User: What is the target, and where does the binder sit?

Advisor: It is an FeS cluster biogenesis domain-containing protein from Paenibacillus, possibly just one domain of it. The site spans several strands, a short helical stretch and neighboring loops.

User: The binder is a nanobody, numbered sequentially along its chain rather than by an antibody scheme.

Target sequence: MQITMTDGAVEQIKNKLPAGDGELKLAFDTEDCGCAVTGVPTLWITDRPNKQDVRAEGTPIPVWYDKHHELYFEDRMTLDYEPSRGDFVLKSRGQIYNAKMRLVDKRQQH

Starting nanobody: QVKLQESGGGLVQPGESLTLSCAVSVRVESLNRVGWYRQAPGKQREMVASIGKLGTTHYLDSVKGRFTVSRDNTKNTVKLQMNSLKPEDTAIYYCNAIMFSSSRLYEYWGQGTQVTVSS

Modelled complex:
């Protein structure tokens, strides 16, 4: 899976992820609703990649994702930042996956 | 909600062919990915074949060149053509669909259809 990061997205991630202190992960935030399993694409800052995590291609900042989630997305994606709303945007040529994507620091969480 | 109904399973001899079909209750082109998983007794479920919204396909290595996934937007169906069947292809085959709606991922499964390749 190839992800293109825009300059705005790179700048915002660098502001929150000090060099060498953690890893960036494209993950799904699962809600407990007592119904069908659902998830929302979210950017996580983690301490280190999990054993099942693989690296996306073409990113100036390393991005990890669970290999089992690869089929949820497309082969070519763009990670953008919308400064007027302060949100990340995950999209492809054909659709927007999340227009209000959060960057969440998961380090030291259980 | 999205309903998936498999058909076309059965008992065949090694080297024969089967075509699995999956009827989809929504327009199949609205789905981000559709495809087929299988689970043999005592094994983990595995992806067999899938096709994305833009037509990109993925196959399990052991079925490449033998199986072909396709979709028919007119009939709202997903098909798996299985050629040169082997006893190791014996499993329950599940239709699977992925849809993003309002930034949420939804995953749907059919009830499964048995494929048995006798030795």
């Amino acid at each position: 899976m190839q992800i293109t990061m825009t300059d705005g997205a790179v700048e915002q991630i660098k502001n929150k992820l000090p060099a060498g202190d953690g890893e960036l992960k494209l993950a799904f935030d699962t809600e407990d609703c007592g119904c069908a399993v659902t998830g929302v694409p979210t950017l996580w800052i983690t301490d280190r990649p999990n054993k099942q995590d693989v690296r996306a291609e073409g990113t100036p900042i390393p991005v990890w994702y669970d290999k089992h989630h690869e089929l949820y997305f497309e082969d070519r994606m763009t990670l953008d930042y919308e400064p007027s709303r302060g949100d990340f945007v995950l999209k492809s040529r054909g659709q927007i996956y999340n227009a209000k994507m959060r960057l969440v620091d998961k380090r030291q969480q259980h | 909600q999205v309903k998936l109904q498999e058909s076309g399973g059965g008992l065949v001899q090694p080297g024969e062919s089967l075509t699995l079909s999956c009827a989809v209750s929504v327009r199949v082109e609205s789905l981000n990915r559709v495809g087929w998983y299988r689970q043999a007794p005592g094994k983990q479920r595995e992806m067999v074949a899938s096709i994305g919204k833009l037509g990109t396909t993925h196959y399990l290595d052991s079925v490449k060149g033998r199986f072909t996934v396709s979709r028919d937007n007119t009939k709202n169906t997903v098909k798996l053509q299985m050629n040169s069947l082997k006893p190791e292809d014996t499993a329950i085959y599940y239709c699977n669909a992925i849809m993003f709606s309002s930034s949420r991922l939804y995953e749907y499964w059919g009830q499964g259809t048995q494929v048995t390749v006798s030795s």

Advisor: Every structure and every gain, loss or tie here is a computational estimate, not a measurement. Each design is made from the best so far, the incumbent, and compared with it. All edits are in the binder.

User: Is the p.Arg33Lys variant, in CDR1, a weaker or stronger partner for the target?

Advisor: Weaker, the prediction says. Arg33 lies against the target's Leu71 and hydrogen-bonds to its backbone. With lysine, the complex cannot be modelled reliably. The charge is unchanged, so arginine's reach and flat guanidinium group probably matter.

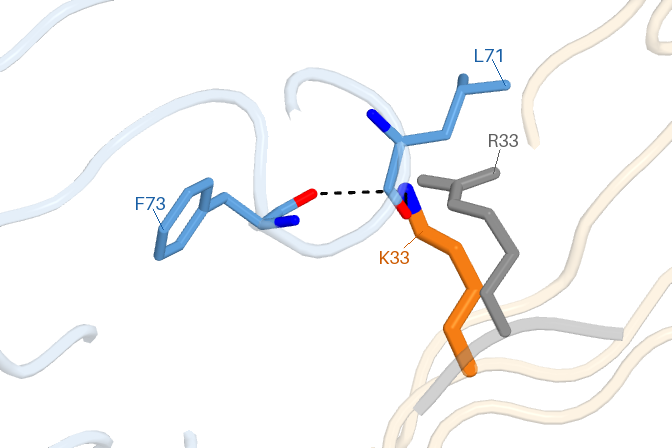
Binder edit p.Arg33Lys near target Leu71 and Phe73, with the old side chain gray, the new one orange and target residues blue. In every panel, a dashed line is a polar contact in that particular model; the discussion ignores those that don't recur across predictions.

User: Could you check whether p.Ile98Leu, in CDR3, gives a stronger partner than the incumbent?

Advisor: Yes, a stronger predicted partner, and the new incumbent. Both side chains meet the target's Tyr72, and binder Glu107 loses its hydrogen bond to that ring's hydroxyl. Leucine's shape may fit better, but the contacts don't explain the gain.

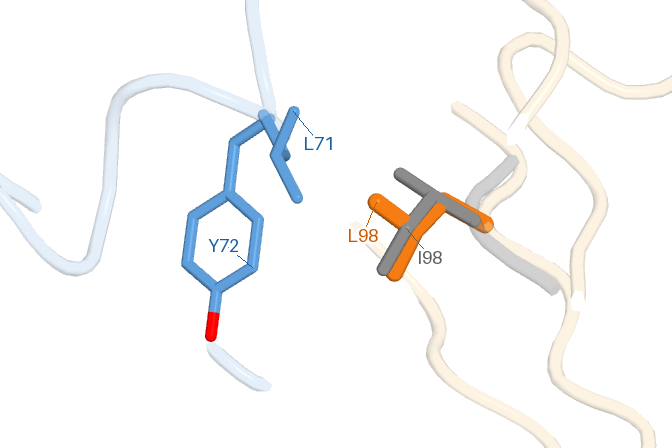
Edit p.Ile98Leu beside target Leu71 and Tyr72.

User: Claim: p.Leu105Ser with p.Tyr108Trp, both in CDR3, makes a better binder. Agree or disagree?

Advisor: Disagree; it is predicted to bind far worse, with no dependable placement. Leu105 nestles against the target's Phe28, Thr38 and Tyr72 while its backbone pairs with Thr38 and Gly39. Tyr108 has no lasting contact. Losing the hydrophobic leucine is the likelier cause, though the edits aren't separated.

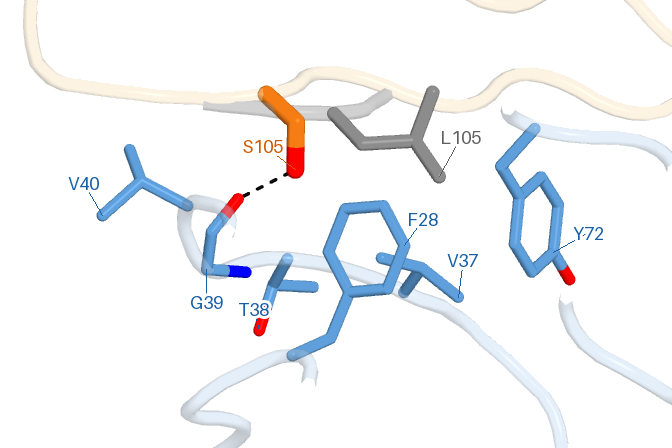
Edit p.Leu105Ser among target Phe28, Thr38, Gly39 and Tyr72.

User: Does p.Arg104Lys, in CDR3, weaken or strengthen binding?

Advisor: Apparently neither, in the model, so the incumbent stays. Arginine touches the target's Val40, and lysine touches Val37 instead. Either long side chain seems able to rest on a valine.

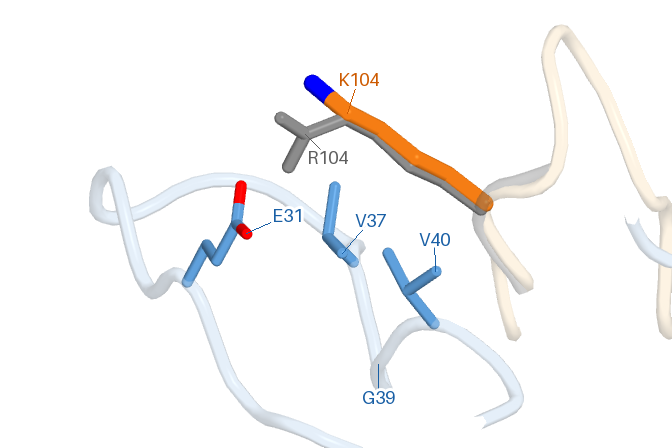
Edit p.Arg104Lys near target Val37 and Val40.

User: Does p.Tyr106Phe, also in CDR3, give a stronger partner?

Advisor: No, an equivalent one by prediction, and it isn't kept. Tyrosine contacts the target's Val37, and phenylalanine contacts Ala36 as well. The hydroxyl looks dispensable on this nonpolar patch.

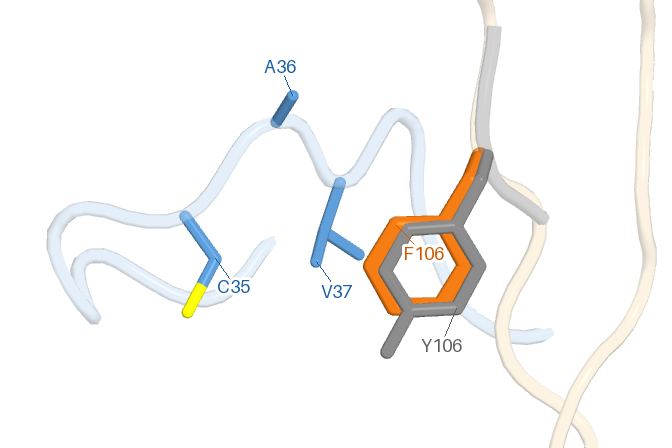
Edit p.Tyr106Phe beside target Ala36 and Val37.

User: Claim: p.Asn32Ser in CDR1 with p.His58Lys in CDR2 beats the incumbent. Do you agree?

Advisor: Agree, it is predicted to bind better, and both edits carry forward. Serine keeps asparagine's hydrogen bond to the target's Gln95. His58 leans on the target's Leu71, whereas Lys58 forms a salt bridge with Asp75. That charge pairing is a plausible source of the gain, but neither edit is tested alone.

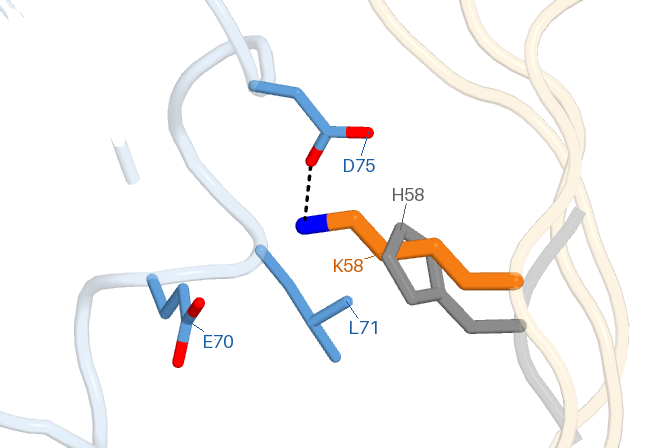
Edit p.His58Lys near target Glu70, Leu71 and Asp75.

User: Is the p.Leu54Phe variant, in CDR2, weaker or stronger?

Advisor: Weaker, as computed. Leucine touches the target's Arg93 and Gly94; phenylalanine retains only Gly94. CDR3 contacts shift too: it gains some with the target's Val37 and Thr38, but binder Ser103 loses its hydrogen bond to Asn98, and Leu105 its backbone pairing with Thr38. The rigid ring may nudge the whole binder.

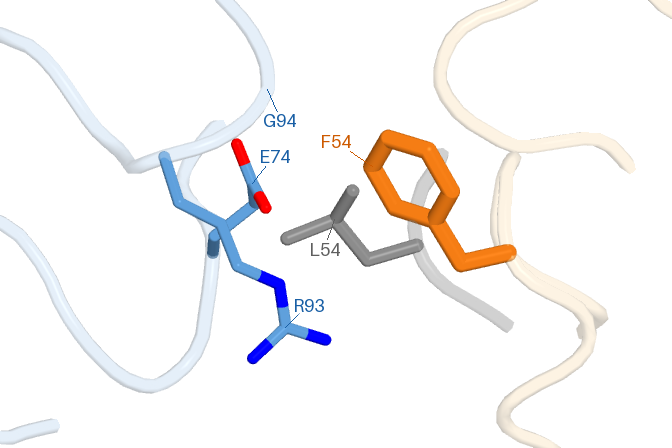
Edit p.Leu54Phe near target Glu74, Arg93 and Gly94.

User: Could you check whether p.Arg33Lys with p.Tyr106Leu gives a stronger partner?

Advisor: No, a weaker one in the prediction. Lys33 still hydrogen-bonds to the backbone of the target's Leu71 but no longer nestles against that residue. Leu106 keeps the target's Val37 and loses Ala36. The result fits the earlier lysine design, though leucine's share is unknown.

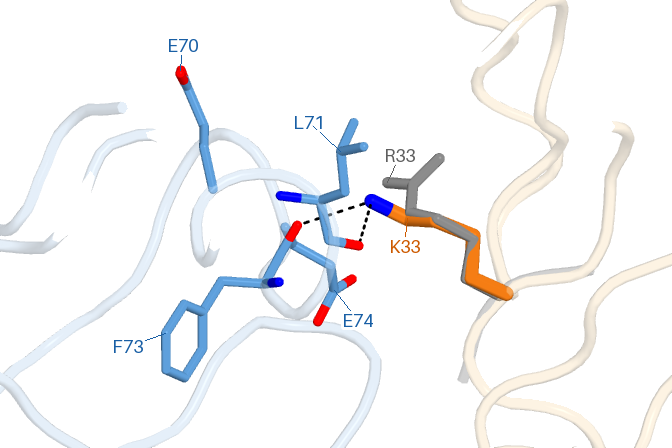
Edit p.Arg33Lys near target Leu71, Phe73 and Glu74.

User: Claim: p.Ser32Asp improves binding. Agree or disagree?

Advisor: Disagree; predicted binding is far worse, and no convincing complex emerges. Serine and asparagine both hydrogen-bond to the target's Gln95 from here. Aspartate is about asparagine's size, so its negative charge, or its inability to donate a hydrogen bond, is the likely problem.

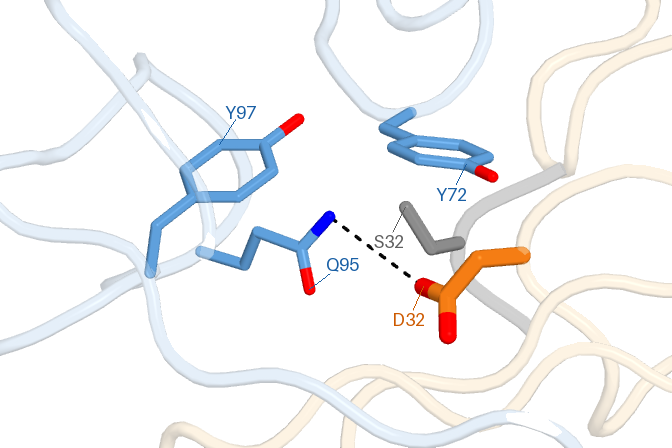
Edit p.Ser32Asp near target Tyr72, Gln95 and Tyr97.

User: Is p.Phe100Pro with p.Arg104Leu, both in CDR3, weaker or stronger?

Advisor: Far weaker, by prediction, with the binder's position left uncertain. Phe100 sits against the target's Phe28, Pro41 and Tyr97, while Arg104 only grazes Val37, Gly39 and Val40. Proline removes the aromatic ring and constrains the loop, making it the main suspect, though this pair can't establish that.

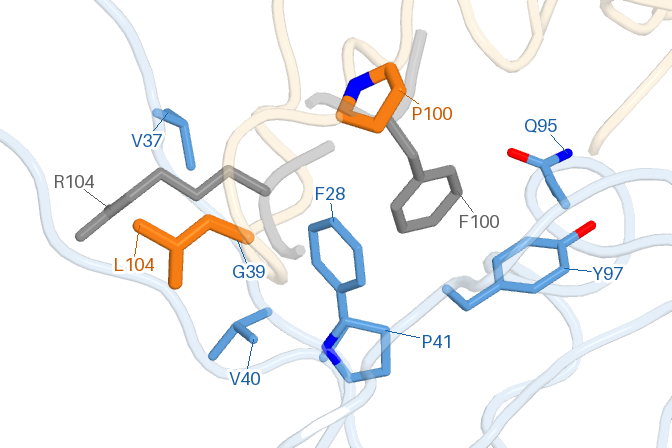
Edits p.Phe100Pro and p.Arg104Leu near target Phe28, Val40, Pro41 and Tyr97.

User: Does p.Phe100Gln alone give a stronger partner?

Advisor: No, a far weaker predicted one, again without a reliable arrangement. This isolates the position: a polar amide apparently cannot replace phenylalanine among the rings of the target's Phe28, Pro41 and Tyr97.

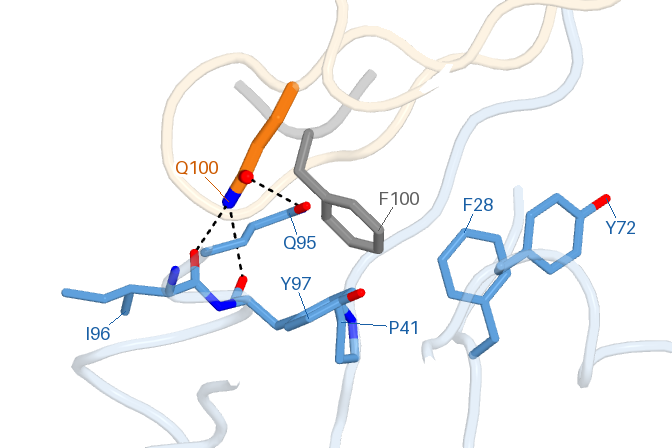
Edit p.Phe100Gln among target Phe28, Pro41 and Tyr97.

User: Claim: p.Ser50Trp in CDR2 with p.Leu105Tyr makes a better binder. Do you agree?

Advisor: Disagree; it is expected to bind far worse, and the model finds no credible fit. Ser50 just brushes the target's Leu71, while Leu105 occupies the space by Phe28 and Tyr72. Either larger ring could crowd the interface.

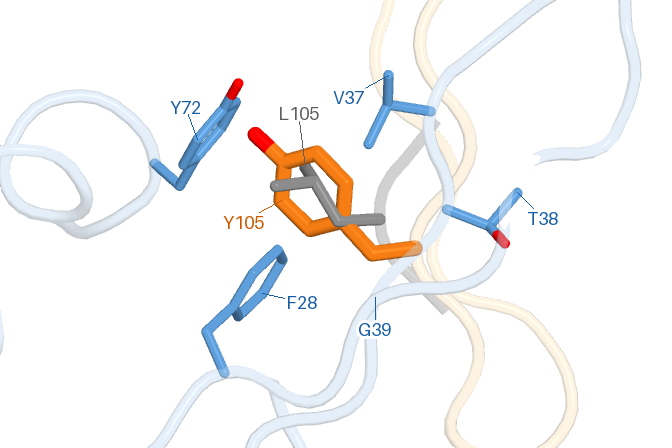
Edit p.Leu105Tyr among target Phe28, Thr38, Gly39 and Tyr72.

User: Is the p.Tyr106Asp variant weaker or stronger?

Advisor: Far weaker, the prediction suggests, with no trustworthy binding mode. Tyrosine covers the target's Ala36 and Val37. A short, charged side chain would cover them poorly and be costly to strip of water.

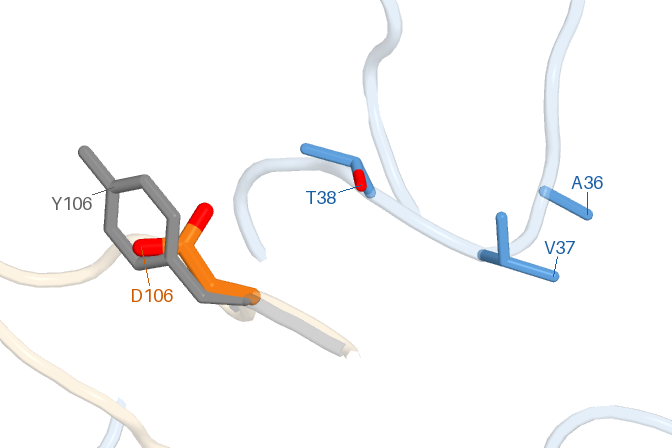
Edit p.Tyr106Asp beside target Ala36, Val37 and Thr38.

User: Could you check whether p.Ser103Pro with p.Tyr106Met, both in CDR3, gives a stronger partner?

Advisor: No, a computed equivalent, so neither edit is kept. Proline gives up serine's hydrogen bond to the target's Asn98, but still touches it and adds Val40. Methionine covers the target's Ala36 and Val37 as tyrosine does. Binder Ser102 gains hydrogen bonds to the backbone of Ile96 and Tyr97, while Leu105 loses one to Thr38. These changes may cancel out.

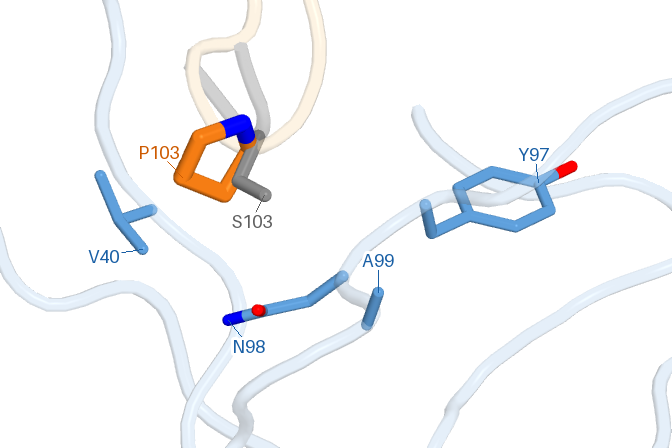
Edit p.Ser103Pro near target Val40, Tyr97 and Asn98.

User: Claim: p.Gly52Ser, in CDR2, improves on the incumbent. Agree or disagree?

Advisor: Agree, it is predicted to bind far better and becomes the incumbent. Glycine makes no steady contact, whereas serine hydrogen-bonds to the target's Glu74. The backbones of binder Lys53 and Leu54 now bond to Glu74 too, and Arg33 gains a bond to the target's Phe73 backbone. The small hydroxyl seems to help organize the loop around the carboxylate.

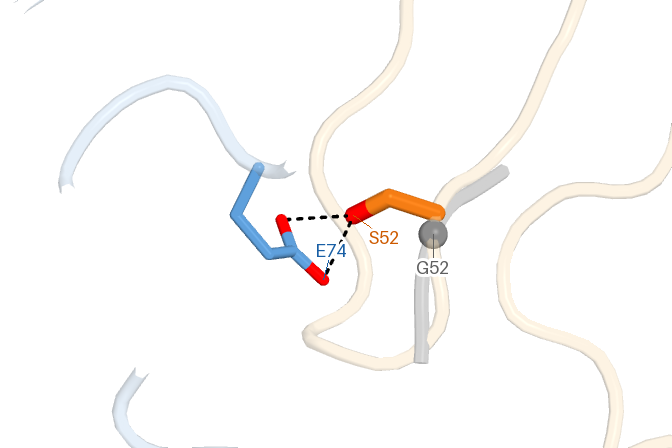
Edit p.Gly52Ser beside target Glu74.

User: Is the p.Leu98Phe variant weaker or stronger?

Advisor: Apparently neither, as modelled, so leucine stays. Both contact the target's Tyr72, while binder Arg104 loses touch with Val40. An aromatic ring seems to fit here without adding anything.

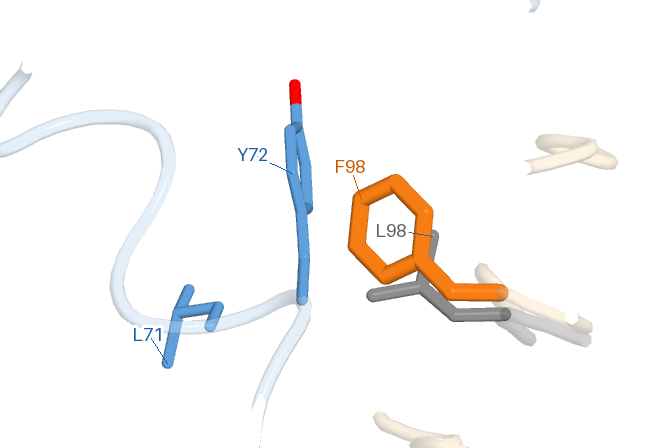
Edit p.Leu98Phe beside target Leu71 and Tyr72.

User: Does p.Glu107His, in CDR3, give a stronger partner?

Advisor: No, an equivalent one by prediction, and the incumbent stands. Glutamate only skims the target's Val37. Histidine pairs backbones with Ala36, hydrogen-bonds to Thr38 and touches Tyr72. However, binder Arg33 loses its bond to the target's Phe73, and Arg104 moves from Val40 to Val37, possibly offsetting the gains.

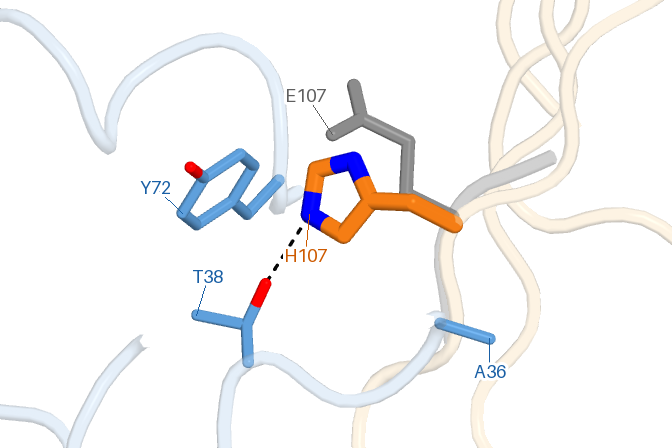
Edit p.Glu107His near target Ala36, Thr38 and Tyr72.

User: Which design is best overall?

Advisor: The one carrying p.Asn32Ser, p.Gly52Ser, p.His58Lys and p.Ile98Leu. It is predicted to bind far better than the start, with a confidently modelled interface.

Final nanobody: QVKLQESGGGLVQPGESLTLSCAVSVRVESLSRVGWYRQAPGKQREMVASISKLGTTKYLDSVKGRFTVSRDNTKNTVKLQMNSLKPEDTAIYYCNALMFSSSRLYEYWGQGTQVTVSS

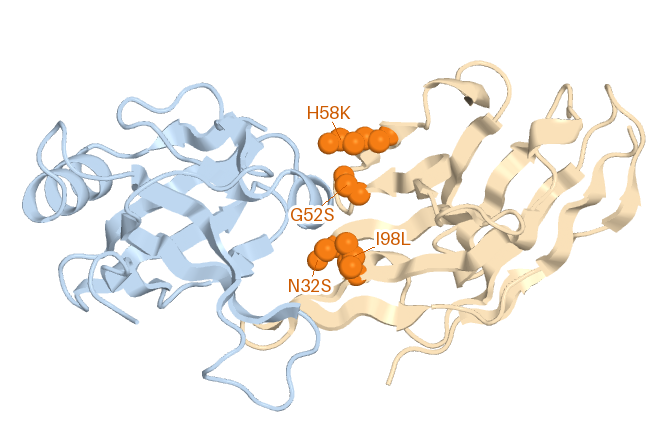
The whole final complex, with the target pale blue, the binder pale orange and side chains differing from the start as orange spheres.

User: What does this target want from a binder?

Advisor: The predictions favor a hydrophobic CDR3: Phe100 against the target's Phe28, Pro41 and Tyr97, and leucine or phenylalanine at binder position 98 against Tyr72. Leu105, with its backbone paired to the target's strand, also looks worth keeping, although it is only changed alongside other edits. Binder position 106 suits a large, mostly nonpolar side chain over the target's Ala36 and Val37.

Around that core, they favor Ser52 bonding to the target's Glu74, Arg33 reaching the Leu71 and Phe73 backbone, and Leu54 by Arg93. A neutral polar residue at 32 for the target's Gln95 and lysine at 58 for Asp75 are favored together. Binder positions 103, 104 and 107 allow some variation.

They disfavor aspartate at binder positions 32 or 106, glutamine at 100, lysine at 33 and phenylalanine at 54, as well as the paired edits that put proline at 100 or serine or tyrosine at 105.